# Mutations in an antibody Fv modeled against an Ancylobacter DUF6894 protein

The target is a DUF6894 family protein from Ancylobacter, possibly a single domain of it.

Target sequence: MPIYSFKWSGEELPTEVDLPDEHAAWSEAVMTLGQMLRELDGSFPTEGELEMEVQSETGATVGWISVKTGKGRPPSTHQE

Starting Fv, numbered sequentially along each chain (H: heavy, L: light; target residues carry no prefix): VH: EVQLQESGPSLVKPSQTLSLTCSVTGDSGSYRYWSWIRKFPGNKLEYMGYIDYDGDPRYHPSLKSRISITRDTSKNQHYLQLSSVTTEDTATYYCANISRGYWGEGTLVTVSA VL: DIVLTQSPATLSVTPGDSVSLSCRASQSVSFLLHWYQQKSHESPRLLIKYAKMLESGIPSRFSGSGSGTDFTLSINSVETEDFGMYFCQQTNQFPLTFGGGTKLEIK

Structure prediction before any mutation:
Amino acid sequence: MPIYSFKWSGEELPTEVDLPDEHAAWSEAVMTLGQMLRELDGSFPTEGELEMEVQSETGATVGWISVKTGKGRPPSTHQE
Amino acid sequence: EVQLQESGPSLVKPSQTLSLTCSVTGDSGSYRYWSWIRKFPGNKLEYMGYIDYDGDPRYHPSLKSRISITRDTSKNQHYLQLSSVTTEDTATYYCANISRGYWGEGTLVTVSA
Amino acid sequence: DIVLTQSPATLSVTPGDSVSLSCRASQSVSFLLHWYQQKSHESPRLLIKYAKMLESGIPSRFSGSGSGTDFTLSINSVETEDFGMYFCQQTNQFPLTFGGGTKLEIK
């Protein structure tokens, strides 16, 4: 079973988990982020960022998720 | 199941080099980070350092002049060398993969004349 | 180095009691704080990662709370197999550091 690496920004060492494929790894990342946000119980800073990167066992990036909070108007979306 | 086992001498004389081997068995081929941790008398734990997949180590600053962590991927083994030991280096030494939460059983090394 | 201070040093209880163990960090470690159990003559066992996330196979009577500098491990209705040492560990800043431990013992 392939190993996937889940690393939060600022963390020294990632968590590694056996998962069947990239789809399972991405689903795990989304669920883990959701659980983390729920467990913070509203104490996430009004200006802050929480980011997690998912890597395959070869070191290739599967994807990343970033949650950013800010005061004022949100930034514009990126152009193509 | 992945298992980690430390091995090496249980008694080392002051000024000598402590050398330990971590042997890893089971389905461990892709694990990226291998750590050494020691537990002093009195239950104080010290994280000594790790070696990553690329063979690049990182060491606790207080040990940097005396420590070497290396690996042999063909044997699935990781090694700790700690030079110029004193009685203050008496501890139970663990190899571990912190990223997976795996720890060896630990081996007590006594530094005594 | 980030210092993790655990209290109390020893906690004597009767099975069935509920307990809370404290870990305080000398500076914020965000949620990058983890809890281990170590029984006599055993290696450490990971209980909780990232302050609150219970590891697979760990009984639900264990829970974690806190963020930043103040963290708590709670055991709801202590069982006889729960007696032993408990350590917190941070992974926010190198070198990784452990707390001094709390001994949970039978009254």

All structures here are computed models, and every binding outcome is a prediction drawn from them, not a measurement.

## 1. H:Tyr50 and L:Tyr50

With H:p.Tyr50Leu and L:p.Tyr50Gln, the Fv is predicted to bind far worse than its parent, the starting sequence. In CDR-H2, H:Tyr50 hydrogen-bonds to Glu12 and lies against Leu13. In CDR-L2, L:Tyr50 contacts Trp8 and Met36 while hydrogen-bonding to Glu11 and Thr15. The variant cannot be placed reliably, perhaps because neither replacement combines a broad ring with a hydroxyl.

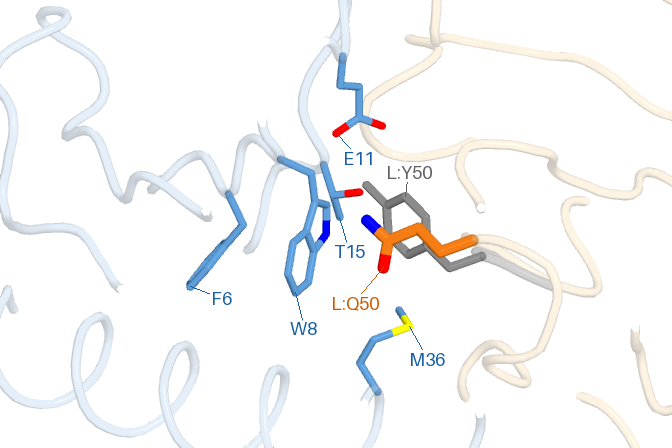
L:p.Tyr50Gln near Trp8, Glu11, Thr15 and Met36, with the old side chain gray, the new one orange and target residues blue. Throughout, dashed lines are the polar contacts of just the one model drawn; a bond that most other predictions lack is treated as absent in the text.

## 2. H:Tyr50 and L:Phe31

The calculation strongly disfavors H:p.Tyr50Arg with L:p.Phe31Asn, and the binding geometry becomes uncertain. L:Phe31, in CDR-L1, rests on the target's hydrophobic Trp8, Met36 and Leu50, a likely poor setting for a small amide. Arginine could in principle pair with Glu12, but it gives up the tyrosine ring beside Leu13.

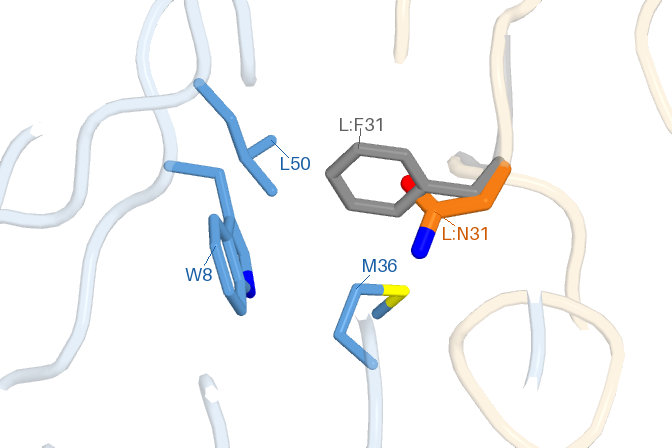
L:p.Phe31Asn near Trp8, Met36 and Leu50, with the variant laid onto the parent's pose.

## 3. L:Met53 and L:Asn92

The pair L:p.Met53Phe and L:p.Asn92Ser is predicted to bind better and becomes the parent sequence. In CDR-L2, phenylalanine keeps methionine's contacts with the helical Gln35 and Met36 and also reaches Glu39. L:Ser92, in CDR-L3, only grazes Gly10, as asparagine did, while neighboring L:Thr91 gains contact with Glu11. Wider coverage of the helix is a plausible cause, although the mutations are not tested separately.

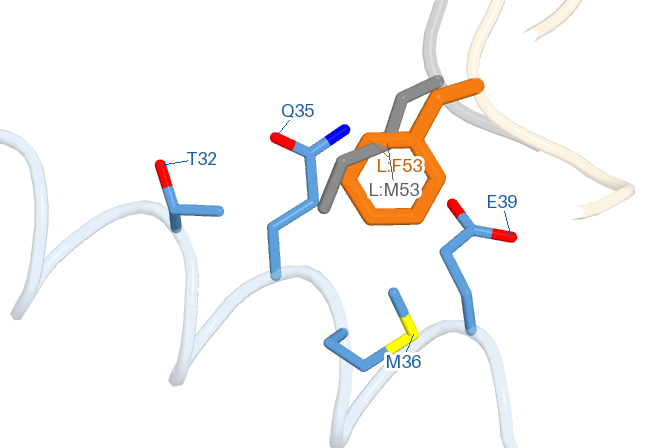
L:p.Met53Phe beside Gln35, Met36 and Glu39.

## 4. H:Tyr33, L:Phe31 and L:Ser92

Combining H:p.Tyr33Met, L:p.Phe31Leu and L:p.Ser92Leu has a strongly negative predicted effect. H:Tyr33, in CDR-H1, normally covers Leu13 and Pro14, and aromatic rings often pair well with proline. The variant loses this ring and that of L:Phe31, and adds bulk beside Gly10. With no dependable model of the complex, their contributions remain unresolved.

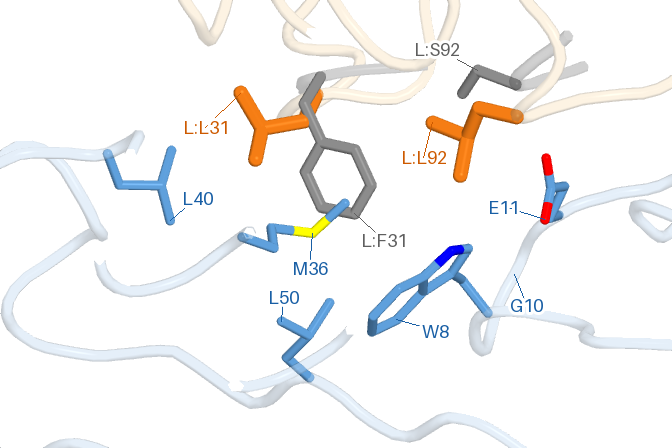
L:p.Phe31Leu and L:p.Ser92Leu with Trp8, Gly10, Met36 and Leu50.

## 5. H:Tyr31, H:Arg100 and L:Leu96

A variant carrying H:p.Tyr31Phe, H:p.Arg100Tyr and L:p.Leu96Arg is predicted to bind far worse. In the parent, H:Tyr31 touches Ile3, L:Leu96 lies against Glu12, and H:Arg100 of CDR-H3 hydrogen-bonds to the Glu16 backbone and forms a salt bridge with Asp18. No clear binding mode emerges. Tyrosine cannot replace that charge pairing, and arginine may be too long for L:96.

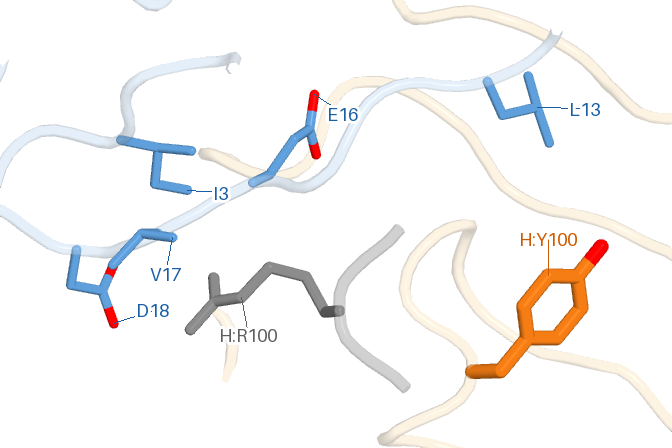
H:p.Arg100Tyr near Glu16 and Asp18, with the variant laid onto the parent's pose.

## 6. H:Ile98, L:Phe31 and L:Thr91

Together, H:p.Ile98Ala, L:p.Phe31Tyr and L:p.Thr91Ile are heavily disfavored by the calculation, which finds no trustworthy placement. H:Ile98 only brushes Leu13 in the parent, so it has little direct contact to lose. The added hydroxyl at L:31 may suit the hydrophobic patch poorly, or isoleucine may disturb the main-chain hydrogen bond between L:91 and Glu12.

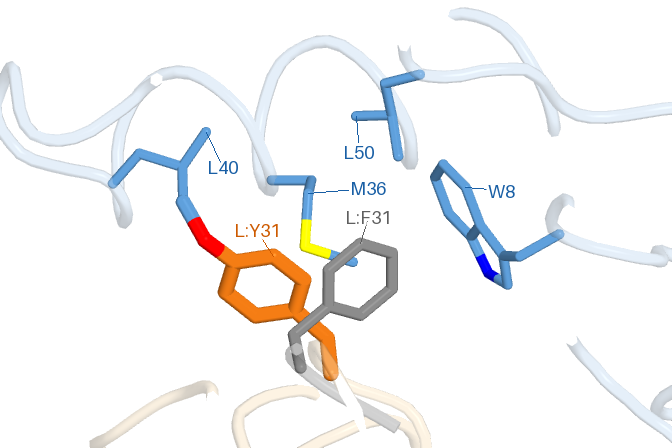
L:p.Phe31Tyr beside Trp8, Met36, Leu40 and Leu50.

## 7. L:Phe31 and L:Leu96

For L:p.Phe31Ile with L:p.Leu96Ile, the predicted effect is sharply negative, and the complex is again poorly defined. Both positions stay hydrophobic, but isoleucine branches close to the backbone. This suggests that shape matters as well as hydrophobicity, whether against Trp8 and Met36 or beside Glu12.

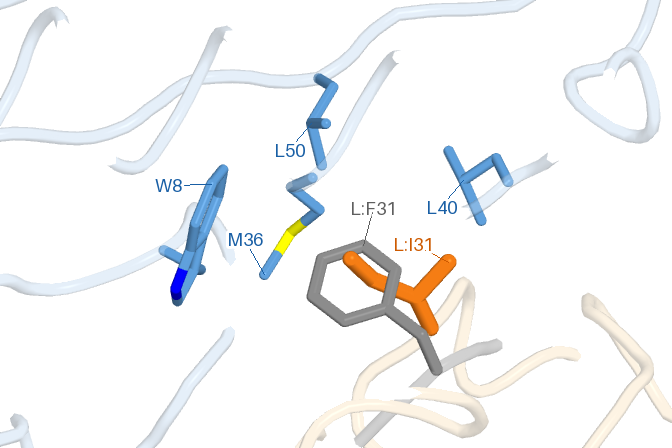
L:p.Phe31Ile beside Trp8, Met36 and Leu50.

## 8. L:Leu32 and L:Thr91

Introducing L:p.Leu32Phe and L:p.Thr91Arg is favored by the calculation, and both pass into the parent sequence. Where leucine in CDR-L1 touched only Glu11, phenylalanine spans Trp8, Gly10 and Glu11. L:Arg91 keeps the main-chain bond to Glu12 but loses threonine's contact with Glu11. L:Ser92 now hydrogen-bonds to the Gly10 backbone, while framework L:Lys49 loses its bond to Thr15. Since the arginine forms no salt bridge, fuller coverage of the loop is the likelier explanation.

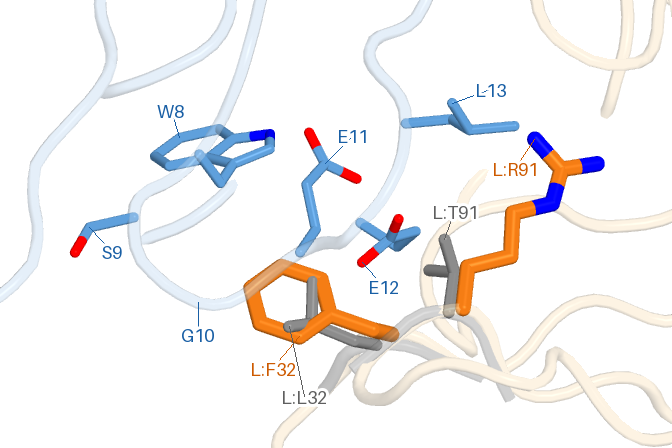
L:p.Leu32Phe and L:p.Thr91Arg along Trp8, Gly10, Glu11 and Glu12.

## 9. L:Phe31, L:Phe32 and L:Lys52

The set L:p.Phe31Tyr, L:p.Phe32Asn and L:p.Lys52Val is predicted to bind much worse. L:Tyr31 trades Trp8 for Leu40, and L:Asn32 retains only Glu11, so both positions leave the tryptophan. In CDR-L2, valine still touches Glu39 but cannot make lysine's hydrogen bond to its backbone. L:Ser92 also loses its bond to Gly10. These losses appear to outweigh a new contact between L:Phe53 and Thr32.

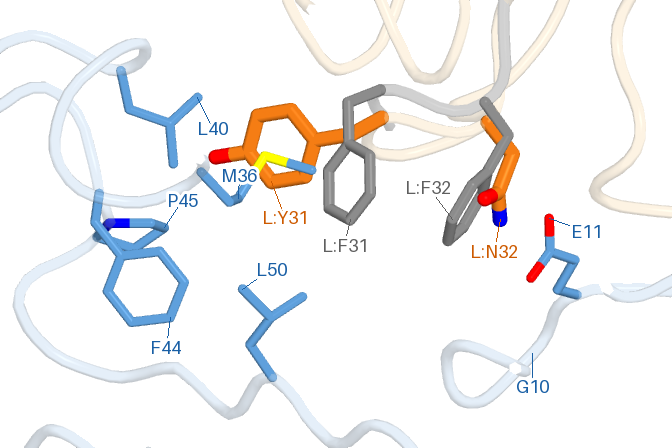
L:p.Phe31Tyr and L:p.Phe32Asn with Gly10, Glu11, Met36, Leu40 and Leu50.

## 10. H:Tyr50, H:Ser99 and L:Phe31

The calculation weighs heavily against H:p.Tyr50Arg, H:p.Ser99Met and L:p.Phe31Leu in combination. H:Ser99 holds CDR-H3 close to the target, hydrogen-bonding to the backbone at Pro14 and Glu16. Methionine is larger and has no hydroxyl, so it may not fit there. The variant has no reliable pose, however, and each of the other mutations has already appeared in a disfavored design.

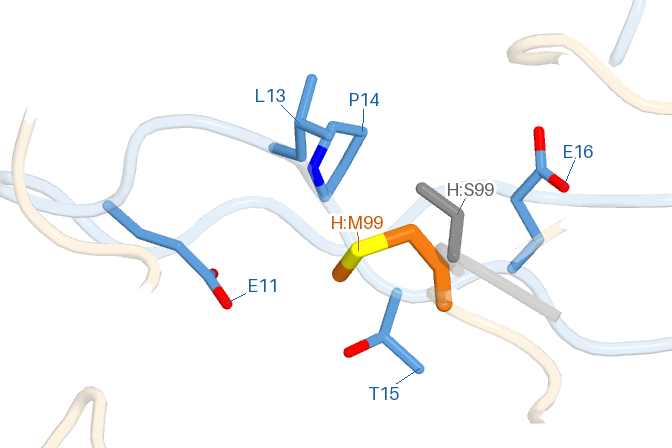
H:p.Ser99Met beside Pro14, Thr15 and Glu16.

## 11. L:Phe31, L:Lys52 and L:Phe94

With L:p.Phe31Met, L:p.Lys52Ala and L:p.Phe94Tyr, the predicted effect is negative. Methionine keeps Met36 but no longer reaches the target's Trp8 or Leu50. Alanine stays beside Glu39 without the backbone hydrogen bond. In CDR-L3, tyrosine meets Glu12 as phenylalanine did, so the decline probably arises from the first two mutations.

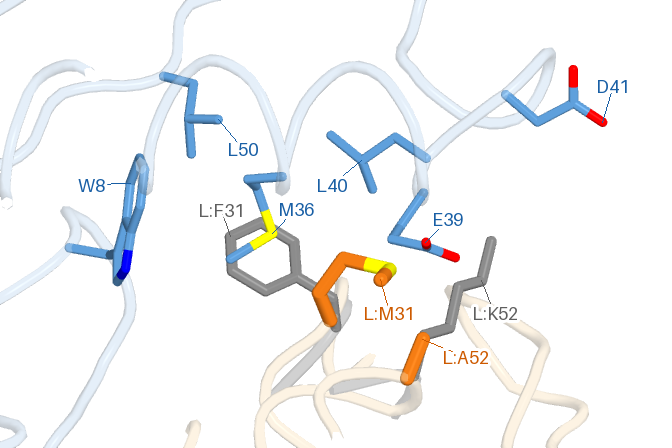
L:p.Phe31Met and L:p.Lys52Ala near Trp8, Met36, Glu39 and Leu50.

## 12. H:Ser30, H:Tyr31 and L:Arg91

The mutations H:p.Ser30Arg, H:p.Tyr31Asn and L:p.Arg91Gly yield an Fv predicted to bind better, which becomes the parent sequence. In CDR-H1, arginine gives up serine's hydrogen bond to Glu57 but still lies against it, and reaches further to touch Ile3 and bond to the Met1 backbone. It thus takes over Ile3 from H:31, where asparagine makes no lasting contact. L:Gly91 preserves the main-chain bond to Glu12, which needs no side chain, and L:Lys49 regains Thr15. Either longer reach at H:30 or reduced bulk at L:91 could explain the gain.

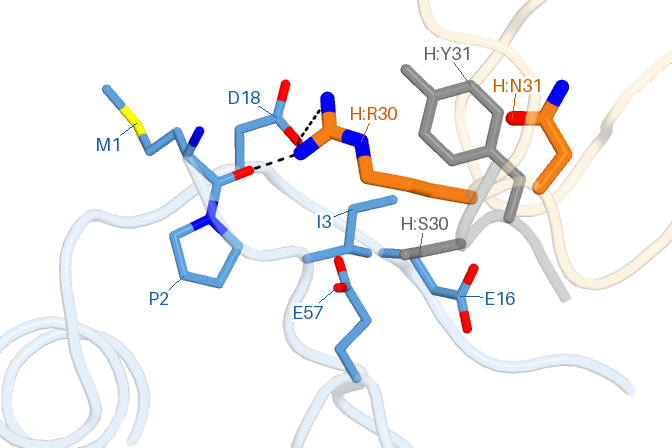
H:p.Ser30Arg and H:p.Tyr31Asn near Met1, Ile3 and Glu57.

## 13. L:Phe53 and L:Leu96

Pairing L:p.Phe53Leu with L:p.Leu96Asn is disfavored by the calculation. Leucine at L:53 touches Gln35 and Met36, as the ring does in the parent, though with less surface to offer. L:Asn96 only skims Glu12 and Leu13, and the bond from L:Ser92 to Gly10 disappears. A looser fit of CDR-L3 against the loop may therefore contribute.

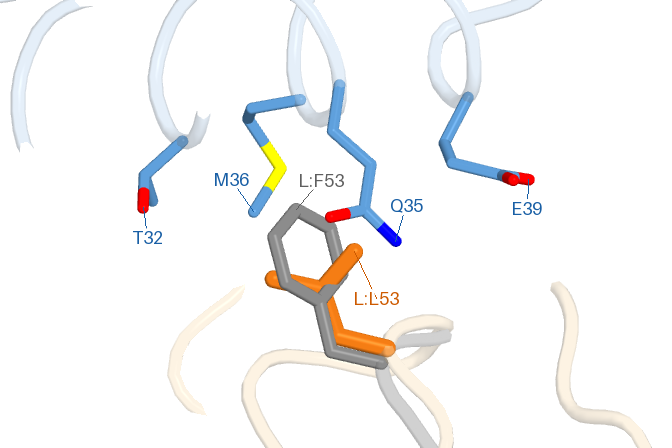
L:p.Phe53Leu beside Gln35 and Met36.

## 14. H:Arg30, L:Phe32 and L:Ser92

The combination of H:p.Arg30Gln, L:p.Phe32Trp and L:p.Ser92Ile is predicted to bind far worse. Tryptophan extends to the target's Met36 and Leu50 and hydrogen-bonds to the Gly10 backbone, while L:His34 gains a bond to Glu11. However, L:Tyr50 no longer packs against Trp8 or Glu11, possibly displaced by the larger ring. H:Gln30 has no persistent contact, and L:Ile92 lacks serine's bond to Gly10. Extra contacts at one position need not improve the whole interface.

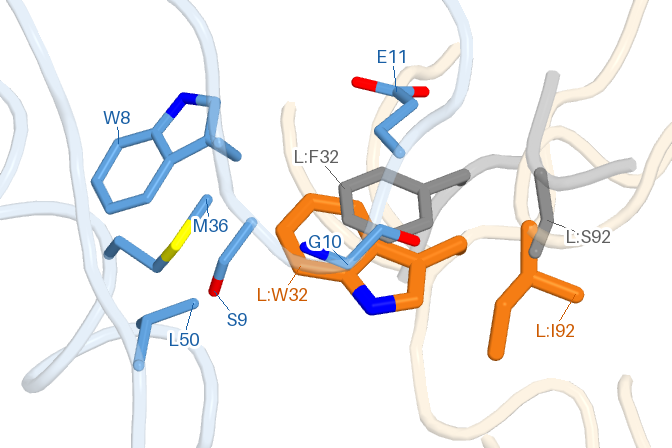
L:p.Phe32Trp and L:p.Ser92Ile with Trp8, Gly10, Glu11 and Met36.

## 15. L:Gly91 and L:Ser92

The predicted effect of L:p.Gly91Asn with L:p.Ser92Thr is roughly neutral, so the parent sequence is retained. Asparagine keeps the main-chain bond to Glu12 and adds hydrogen bonds to Glu11 and the Leu13 backbone, while threonine preserves the bond to Gly10. H:Tyr33 gains contact with Glu16 and L:Leu96 with Leu13, but H:Tyr50 loses its bond to Glu12. That loss, and the cost of removing water from polar groups, may offset the gains.

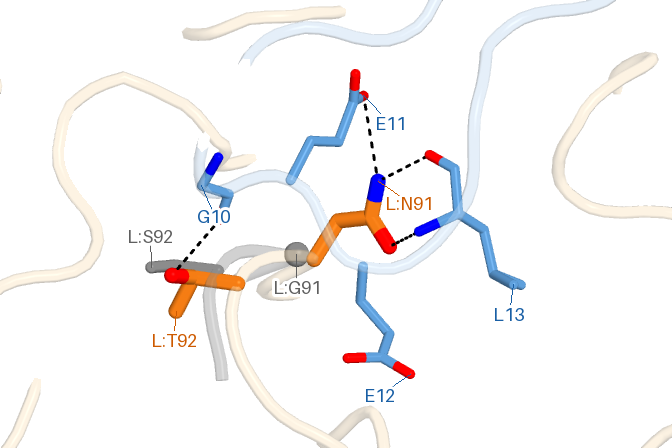
L:p.Gly91Asn and L:p.Ser92Thr along Gly10, Glu11, Glu12 and Leu13.

## What the predictions favor

The best design is that of step 12. It differs from the start by H:p.Ser30Arg, H:p.Tyr31Asn, L:p.Leu32Phe, L:p.Met53Phe, L:p.Thr91Gly and L:p.Asn92Ser. It is predicted to bind far better than the starting Fv, with moderate confidence in the modeled interface.

Final sequence: VH: EVQLQESGPSLVKPSQTLSLTCSVTGDSGRNRYWSWIRKFPGNKLEYMGYIDYDGDPRYHPSLKSRISITRDTSKNQHYLQLSSVTTEDTATYYCANISRGYWGEGTLVTVSA VL: DIVLTQSPATLSVTPGDSVSLSCRASQSVSFFLHWYQQKSHESPRLLIKYAKFLESGIPSRFSGSGSGTDFTLSINSVETEDFGMYFCQQGSQFPLTFGGGTKLEIK

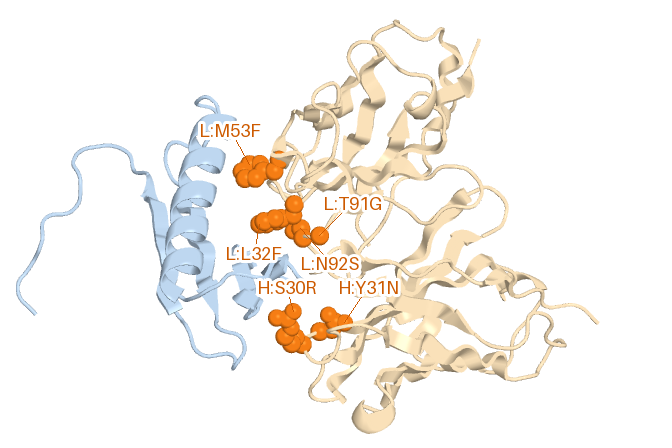
The final complex, with the target pale blue, the binder pale orange and side chains that differ from the start as orange spheres.

Because the mutations always come in groups, preferences at single positions are inferences. Around Trp8 and the Met36 helix, the predictions favor aromatic side chains: tyrosine at L:50 and phenylalanine at L:31, L:32 and L:53. Every variant replacing L:Phe31 is disfavored, although its ring touches only Met36 in the final model.

Along the loop from Gly10 to Pro14, the favored design places H:Tyr33, H:Tyr50, L:Phe94 and L:Leu96 against the target. Small hydroxyl-bearing residues suit L:92 and H:99, which bond to exposed backbone. L:91 binds through its main chain and accepts glycine or asparagine about equally, the latter alongside L:Thr92.

Basic residues complete the interface. H:Arg58, H:Arg32 and H:Arg100 pair with Glu12, Glu16 and Asp18, respectively, while H:Arg30 reaches the target's N-terminus and L:Lys52 the Glu39 backbone.

The predictions argue against removing the central aromatic rings, enlarging L:32 to tryptophan, replacing L:Leu96, or putting hydrophobic residues at L:52, L:92 or H:99. They also caution against adding positive charge simply because the target is acidic, since every variant with arginine at H:50 or L:96 is strongly disfavored.